Side-chain replacements in a nanobody designed against a 4Fe-4S binding protein

The target is a 4Fe-4S binding protein from Actinomycetota, possibly a single domain of it.

Target sequence: MSKDYAFSHDPKRCIKCYTCEIACKQWRGIDPGAFKLRRVYEVTTGSFPQVTRTFHSIACMHCPDAPCIPACSPGAISKNPADGIVRVDASKCNGCRECLEACPFSVPAFDSDGIMHLCDLCADRLAYGKQPICVEACPTHALRWRLSEKGCG

Starting nanobody, numbered sequentially along the chain: QVQLQESGGGLVMTGGSLRLSCAVSGRTHDTYIVAWFRQAPGKEREFVSGMVFVINLTYSADSVKDRFTISRDKTKNTVYLQMNSLKPEDTAVYYCAARSNPYEYYLGSPDFYKYWGQGTQVTVSS

Here is the predicted structure of the unmutated complex.
């Protein structure tokens, strides 16, 4: 009965519009500023004058064996096997940042009080059959998602 | 605060292989990029290969991309550079370099990296 969601992001289709970040903030009521759950990274490769820039949108991947969970000694981070979503209980978070070091994607984000937050796959939208707001908002469909079910293997 | 220690250098014949290690220690809880640079005598330090952890992206210079592979063992906080089909022109001191997680990454620029190791000598004989 486990579910695993997977985001994918195609840098070739991404136009660096940052709409995915903005849509996420608006849906979750996050003010403008550095605190964000989905981040667009700009990577420059090559040598001047032959340089290439790519853009990469990343948020919590809701990993099957999420390393952030055992790293959180207060037990604030859990994954619900029914929906596969990694969630944070803010009342248990002590701000130690061990989850940030444990995450291979460094997606744990800390608000002004030092409390950790993660993308929750827009669980409220999924409950009504809608896709995450960041995927919905991406104009070039560079950002996609799908349910990856652990089947009968 | 972050310390880098290279190892695995040495003398090898043309066509041989070496694996360099970069052990990362100290304050490691921030997201990092780790890259390998090399410097031959009389030349400027040049980018070899780099890894951006947050997006699991690797990139190697054109001169080595078919022969060198960068990888990571997160449990050991170690980044590796596997060097195959070595040539005399690969002879250099190899350095690993690192930086905290910025929103913009400049893999090929030495000035982008804050932390540097002492280097390990690789010598490829004909």
């Amino acid at each position: 009965m486990s579910k695993d969601y997977a985001f994918s992001h195609d840098p070739k289709r991404c136009i660096k519009c940052y709409t995915c970040e903005i849509a996420c903030k608006q849906w979750r009521g996050i003010d403008p500023g550095a605190f964000k759950l989905r981040r667009v990274y700009e990577v420059t490769t090559g040598s001047f004058p032959q340089v290439t820039r790519t853009f990469h949108s990343i948020a919590c991947m809701h990993c099957p064996d999420a390393p952030c969970i055992p790293a959180c000694s207060p037990g604030a981070i859990s994954k619900n096997p029914a929906d596969g979503i990694v969630r944070v209980d803010a009342s248990k978070c002590n701000g130690c940042r061990e989850c940030l070091e444990a995450c291979p994607f460094s997606v744990p984000a800390f608000d002004s009080d030092g409390i950790m937050h993660l993308c929750d796959l827009c669980a409220d939208r999924l409950a009504y059959g809608k896709q995450p707001i960041c995927v919905e908002a991406c104009p070039t469909h560079a950002l996609r998602w799908r349910l990856s079910e652990k089947g009968c293997g | 605060q972050v310390q880098l220690q290279e190892s695995g250098g040495g003398l090898v014949m043309t066509g041989g292989s070496l694996r360099l290690s970069c052990a990362v220690s100290g304050r490691t809880h921030d997201t990092y990029i780790v890259a390998w640079f090399r410097q031959a005598p009389g030349k400027e330090r040049e980018f070899v290969s780099g890894m951006v952890f947050v997006i699991n992206l690797t990139y190697s210079a054109d001169s080595v991309k078919d022969r060198f592979t960068i990888s990571r063992d997160k449990t050991k906080n170690t980044v590796y550079l596997q060097m195959n089909s070595l040539k005399p022109e690969d002879t250099a001191v190899y350095y690993c370099a690192a930086r905290s997680n910025p929103y913009e990454y400049y893999l090929g620029s030495p000035d982008f990296y804050k932390y540097w190791g002492q280097g390990t000598q690789v010598t490829v004989s004909s």

All structures and outcomes are computed predictions of binding, not measurements.

The first trial, p.Tyr105Phe in the binder's CDR3, ranks level with the starting design, which serves as the baseline. Phenylalanine packs against the target's Tyr41 and Val43 as tyrosine does, and keeps the backbone hydrogen bonds to Glu42 and Thr44. Although binder Leu57 loses touch with Val43, the tyrosine hydroxyl appears dispensable.

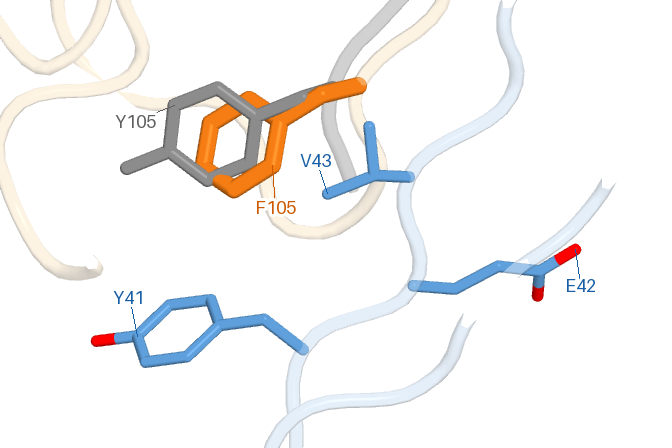
Binder p.Tyr105Phe beside target Tyr41, Glu42 and Val43, with the old side chain gray, the new one orange and target residues blue. Each close-up shows one of several predicted models, with close polar atoms joined by dashes; only those that persist from model to model count as bonds in the text.

In CDR1, p.His29Arg leaves the ranking essentially unchanged. Histidine rests against the target's Glu101 and forms a backbone hydrogen bond to it, whereas arginine keeps only the packing. The opposite charges form no salt bridge in the model.

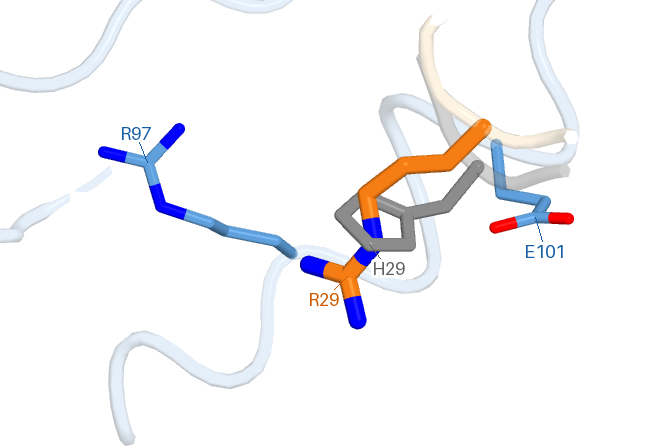
Binder p.His29Arg with target Arg97 and Glu101.

With p.Val54Leu in CDR2, the design ranks lower. Valine sits against the target's aromatic Tyr41 and Phe105, while the leucine variant cannot be placed reliably on the target. The longer side chain may be too large for this space.

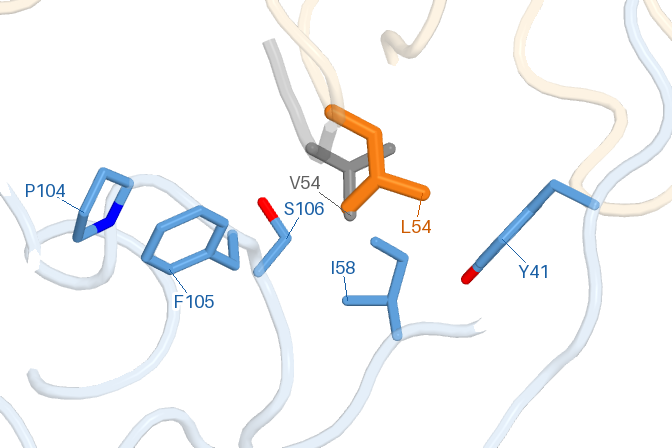
Binder p.Val54Leu among target Tyr41, Ile58, Pro104, Phe105 and Ser106.

The CDR3 replacement p.Glu104His ranks alongside the baseline. Glutamate lies close to the like-charged target Glu42, and histidine exchanges that proximity for packing and a hydrogen bond. However, hydrogen bonds disappear between binder Thr28 and target Glu101, and between the backbones of binder Tyr103 and target Glu42, perhaps offsetting the local gain.

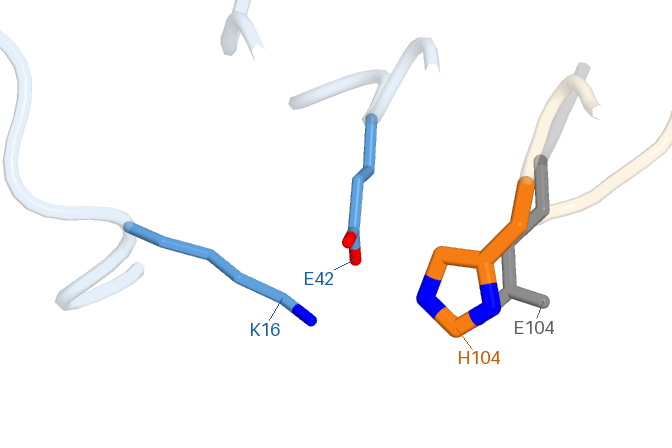
Binder p.Glu104His near target Lys16 and Glu42.

A lower ranking follows p.Ile55Asp in CDR2. Isoleucine packs against the target's His56 and Ile58, but with aspartate the model finds no dependable binding arrangement. Burying a carboxylate against a largely nonpolar surface is probably costly.

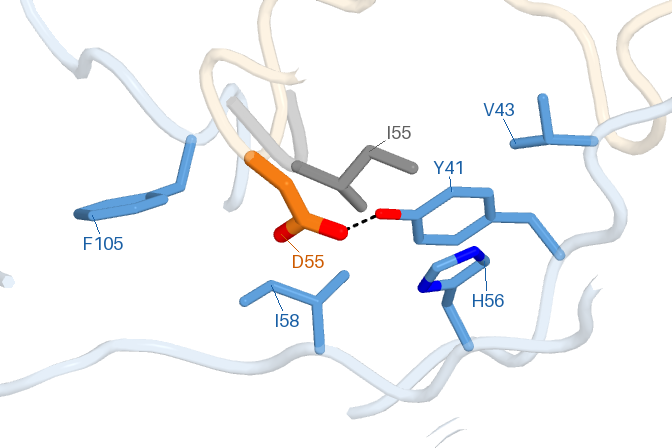
Binder p.Ile55Asp with target Tyr41, Val43, His56, Ile58 and Phe105.

Back in CDR3, p.Glu104Leu makes no appreciable difference. Leucine removes the negative charge and lies against the target's Glu42. Taken with the histidine result, this suggests that repulsion here is not what limits the design.

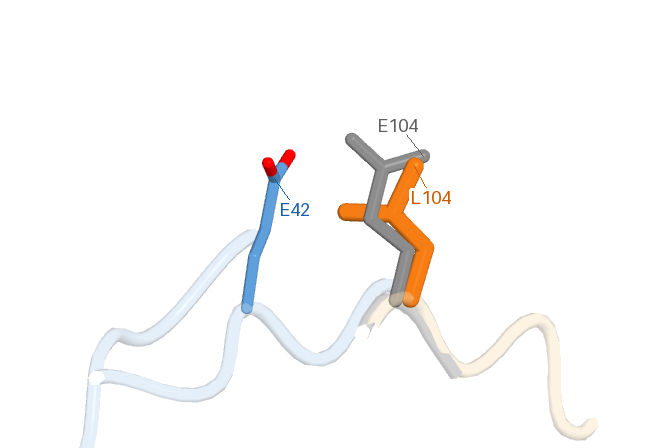
Binder p.Glu104Leu next to target Glu42.

The CDR2 variant p.Tyr59Leu ranks lower than the baseline. Tyrosine covers the target's Thr45 and Gly46 and hydrogen-bonds to the Gly46 backbone; with leucine, the predicted complex becomes uncertain. Ring and hydroxyl are removed together, so their contributions cannot be separated.

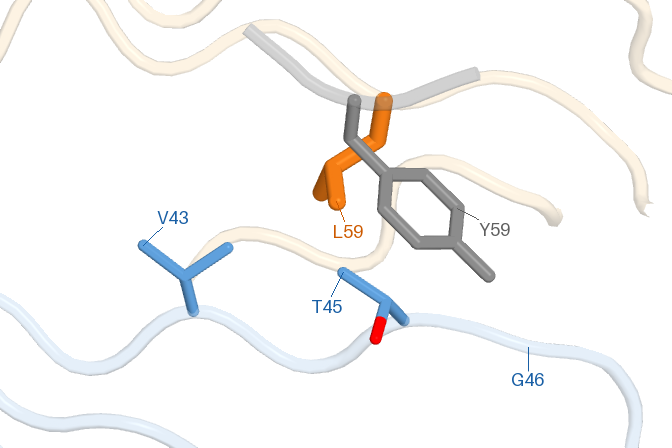
Binder p.Tyr59Leu with target Val43, Thr45 and Gly46.

With p.Tyr105Gly in CDR3, the ranking holds steady. Glycine gives up the ring's packing on target Tyr41 and Val43 but preserves the backbone hydrogen bonds to Glu42 and Thr44. This position seems to work mainly through its main chain, which pairs with the edge of a target strand.

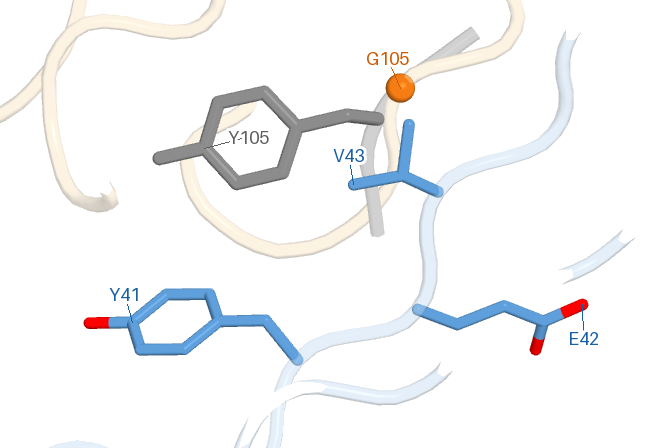
Binder p.Tyr105Gly along target Tyr41, Glu42 and Val43.

At the same position, p.Tyr105Trp ranks lower. Tyrosine's well-defined fit along the target strand gives way to an unreliable prediction. Since phenylalanine and glycine are both tolerated, the larger indole plausibly crowds target Tyr41 and Val43 and hinders backbone pairing.

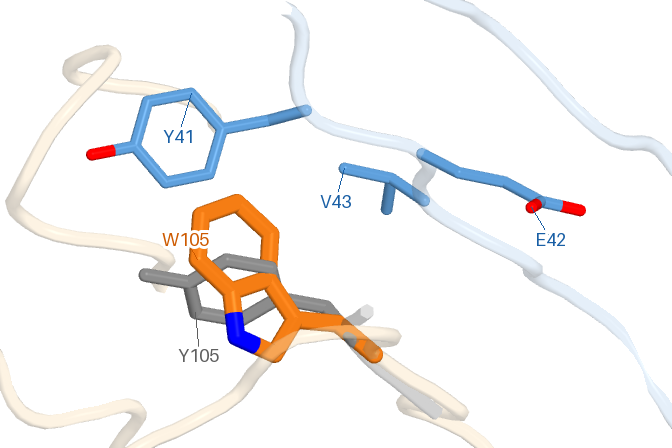
Binder p.Tyr105Trp beside target Tyr41, Glu42 and Val43.

In CDR2, p.Ile55Thr ranks below the baseline. Isoleucine's packing on target His56 and Ile58 has no trustworthy counterpart in the threonine model. Threonine retains the beta branch but is shorter and polar, which suggests, together with aspartate, that the site needs nonpolar bulk.

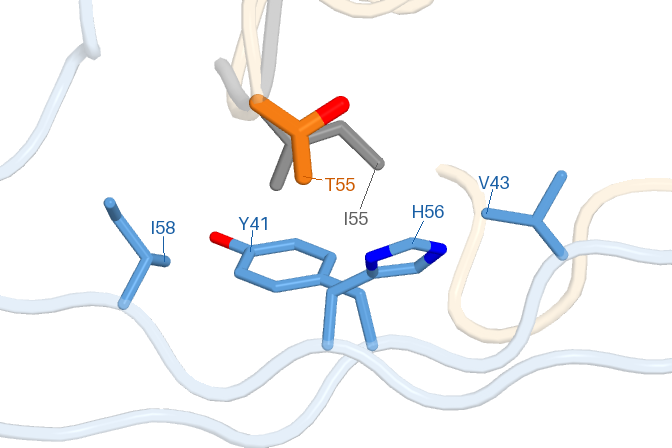
Binder p.Ile55Thr with target Tyr41, Val43, His56 and Ile58.

The replacement p.Ile55Leu ranks higher and becomes the new baseline. Leucine keeps the contacts with target His56 and Ile58 and also reaches Tyr41, so its different branching appears to fill this hydrophobic site better. Elsewhere, binder Tyr59 and Leu107 gain packing on target Val43, and binder Glu104 forms a salt bridge with target Lys16. Binder Leu57 loses its contact with Val43, and Thr28 its hydrogen bond to target Glu101.

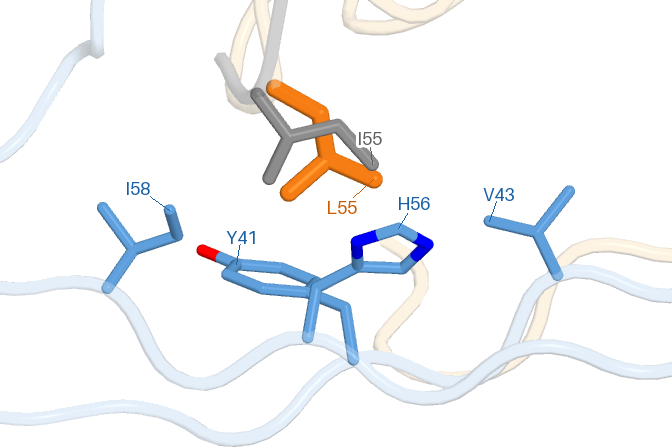
Binder p.Ile55Leu among target Tyr41, Val43, His56 and Ile58.

Against this baseline, p.His29Pro in CDR1 ranks about the same. Histidine now only grazes target Glu101, and proline makes no lasting contact. Binder Asp30 comes to rest on target Ser106, while binder Tyr105 and Leu107 lose their packing on Val43. As with arginine, the side chain at position 29 seems to matter little.

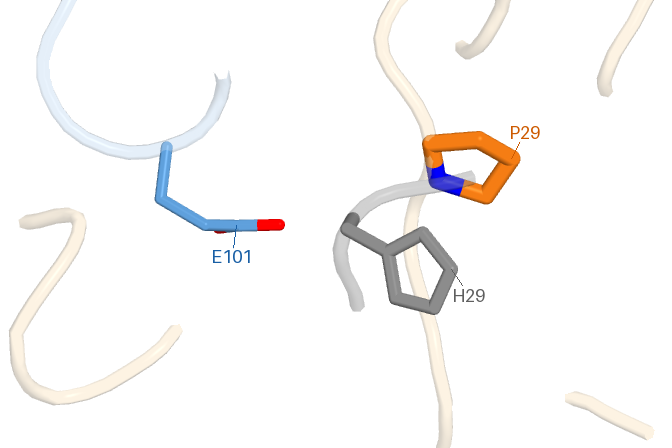
Binder p.His29Pro near target Glu101.

The ranking is also unaffected by p.Tyr106Phe in CDR3. Both rings pack against the target's Thr44, so the hydroxyl apparently adds little.

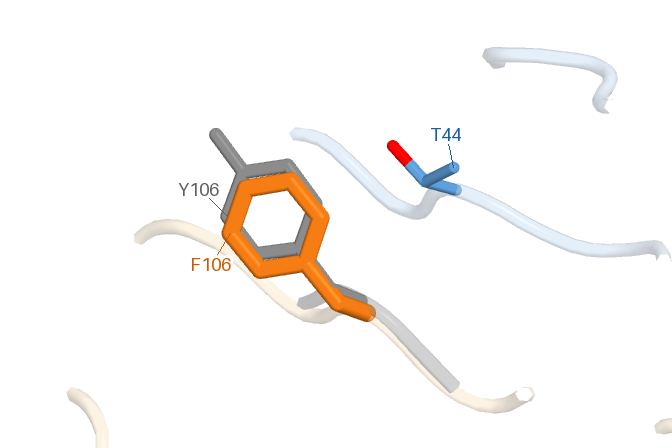
Binder p.Tyr106Phe beside target Thr44.

With p.Asn56Gln in CDR2, the design ranks higher, and the replacement is carried forward with Leu55. Asparagine makes only marginal contact with target Phe105. Glutamine packs against both Pro104 and Phe105 and hydrogen-bonds to the Pro104 backbone. Its extra methylene probably brings the amide within reach of this target loop.

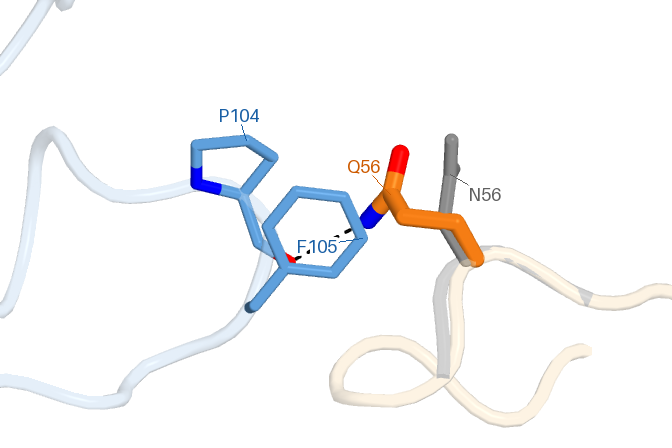
Binder p.Asn56Gln with target Pro104 and Phe105.

Nearby in CDR2, p.Val54Pro ranks on a par with the updated baseline. Valine now touches target Tyr41 and Ser106, and proline retains only Tyr41. Given the earlier leucine result, a compact side chain against Tyr41 appears to be what counts.

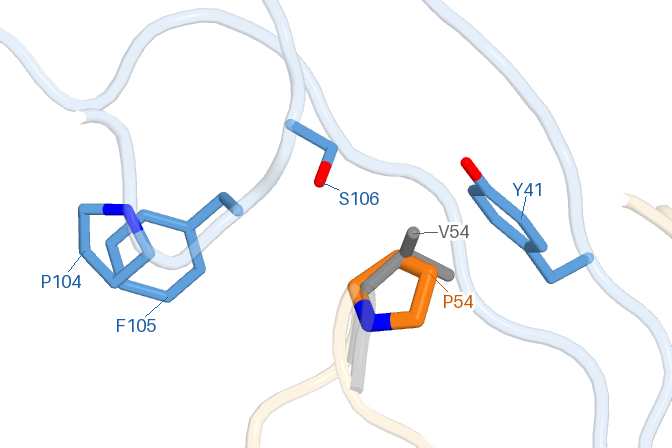
Binder p.Val54Pro with target Tyr41, Pro104, Phe105 and Ser106.

The CDR3 replacement p.Arg99Gln ranks higher and joins the baseline. Neither arginine nor glutamine touches the target consistently, so the contacts do not explain the gain. An indirect effect on loop shape or overall charge is possible.

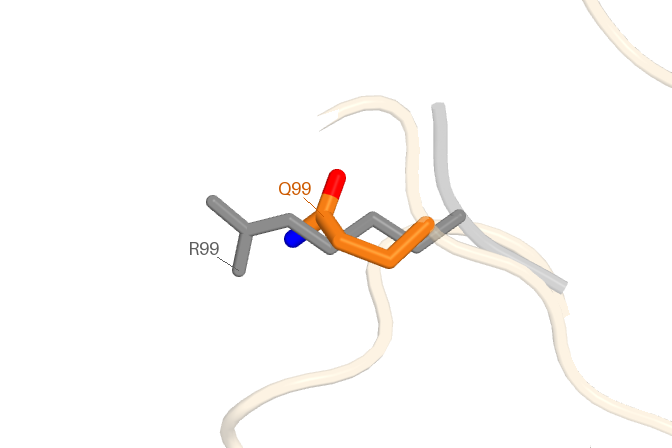
Binder p.Arg99Gln, with no target residue close enough to be drawn.

In CDR2, p.Gln56Trp ranks far lower. Like glutamine, tryptophan packs on target Pro104 and Phe105 and hydrogen-bonds to the Pro104 backbone, leaving the drop unexplained by contacts alone. The bulky, rigid indole may make these interactions only at the cost of strain.

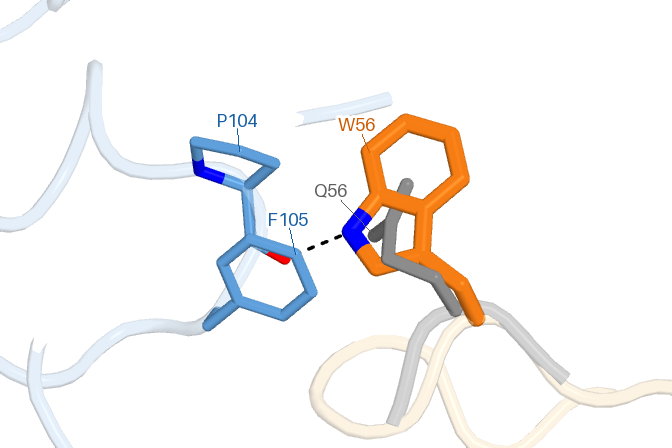
Binder p.Gln56Trp beside target Pro104 and Phe105.

The best design carries p.Ile55Leu, p.Asn56Gln and p.Arg99Gln. It ranks far higher than the starting nanobody, and its interface is predicted with confidence.

Final sequence: QVQLQESGGGLVMTGGSLRLSCAVSGRTHDTYIVAWFRQAPGKEREFVSGMVFVLQLTYSADSVKDRFTISRDKTKNTVYLQMNSLKPEDTAVYYCAAQSNPYEYYLGSPDFYKYWGQGTQVTVSS

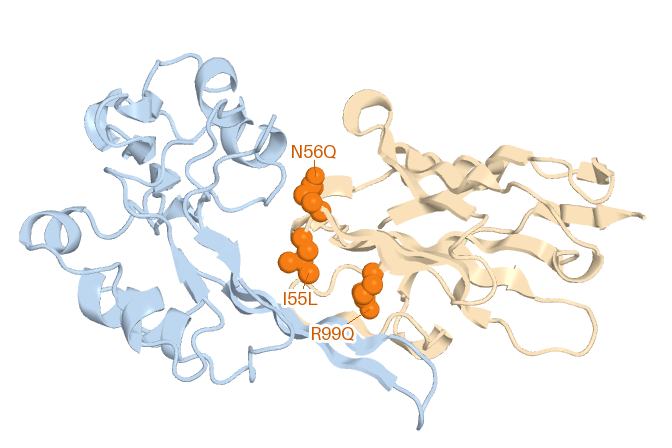
The final complex, with the target pale blue, the binder pale orange and the side chains that differ from the start shown as orange spheres.

The predictions favor a binder whose CDR3 runs along the target strand, with the backbones of Tyr103, Tyr105 and Leu107 bonded to target Glu42 and Thr44. Binder position 105 accepts tyrosine, phenylalanine or glycine, and position 106 accepts either tyrosine or phenylalanine against Thr44. Position 104 tolerated histidine and leucine in the starting design, although its glutamate pairs with target Lys16 in the final one. Framework Lys74 bonds to the backbone of target Glu101 but was not varied, and CDR1 position 29 is permissive.

CDR2 is more demanding. The models prefer compact valine or proline at 54 against target Tyr41, leucine at 55 against Tyr41, His56 and Ile58, glutamine at 56 to reach Pro104 and Phe105, and tyrosine at 59 over Val43 and Thr45. Away from the interface, glutamine is favored over arginine at binder position 99. The choices predicted to weaken binding are leucine at 54 or 59, short polar or charged side chains at 55, and tryptophan at 105 or, most markedly, at 56.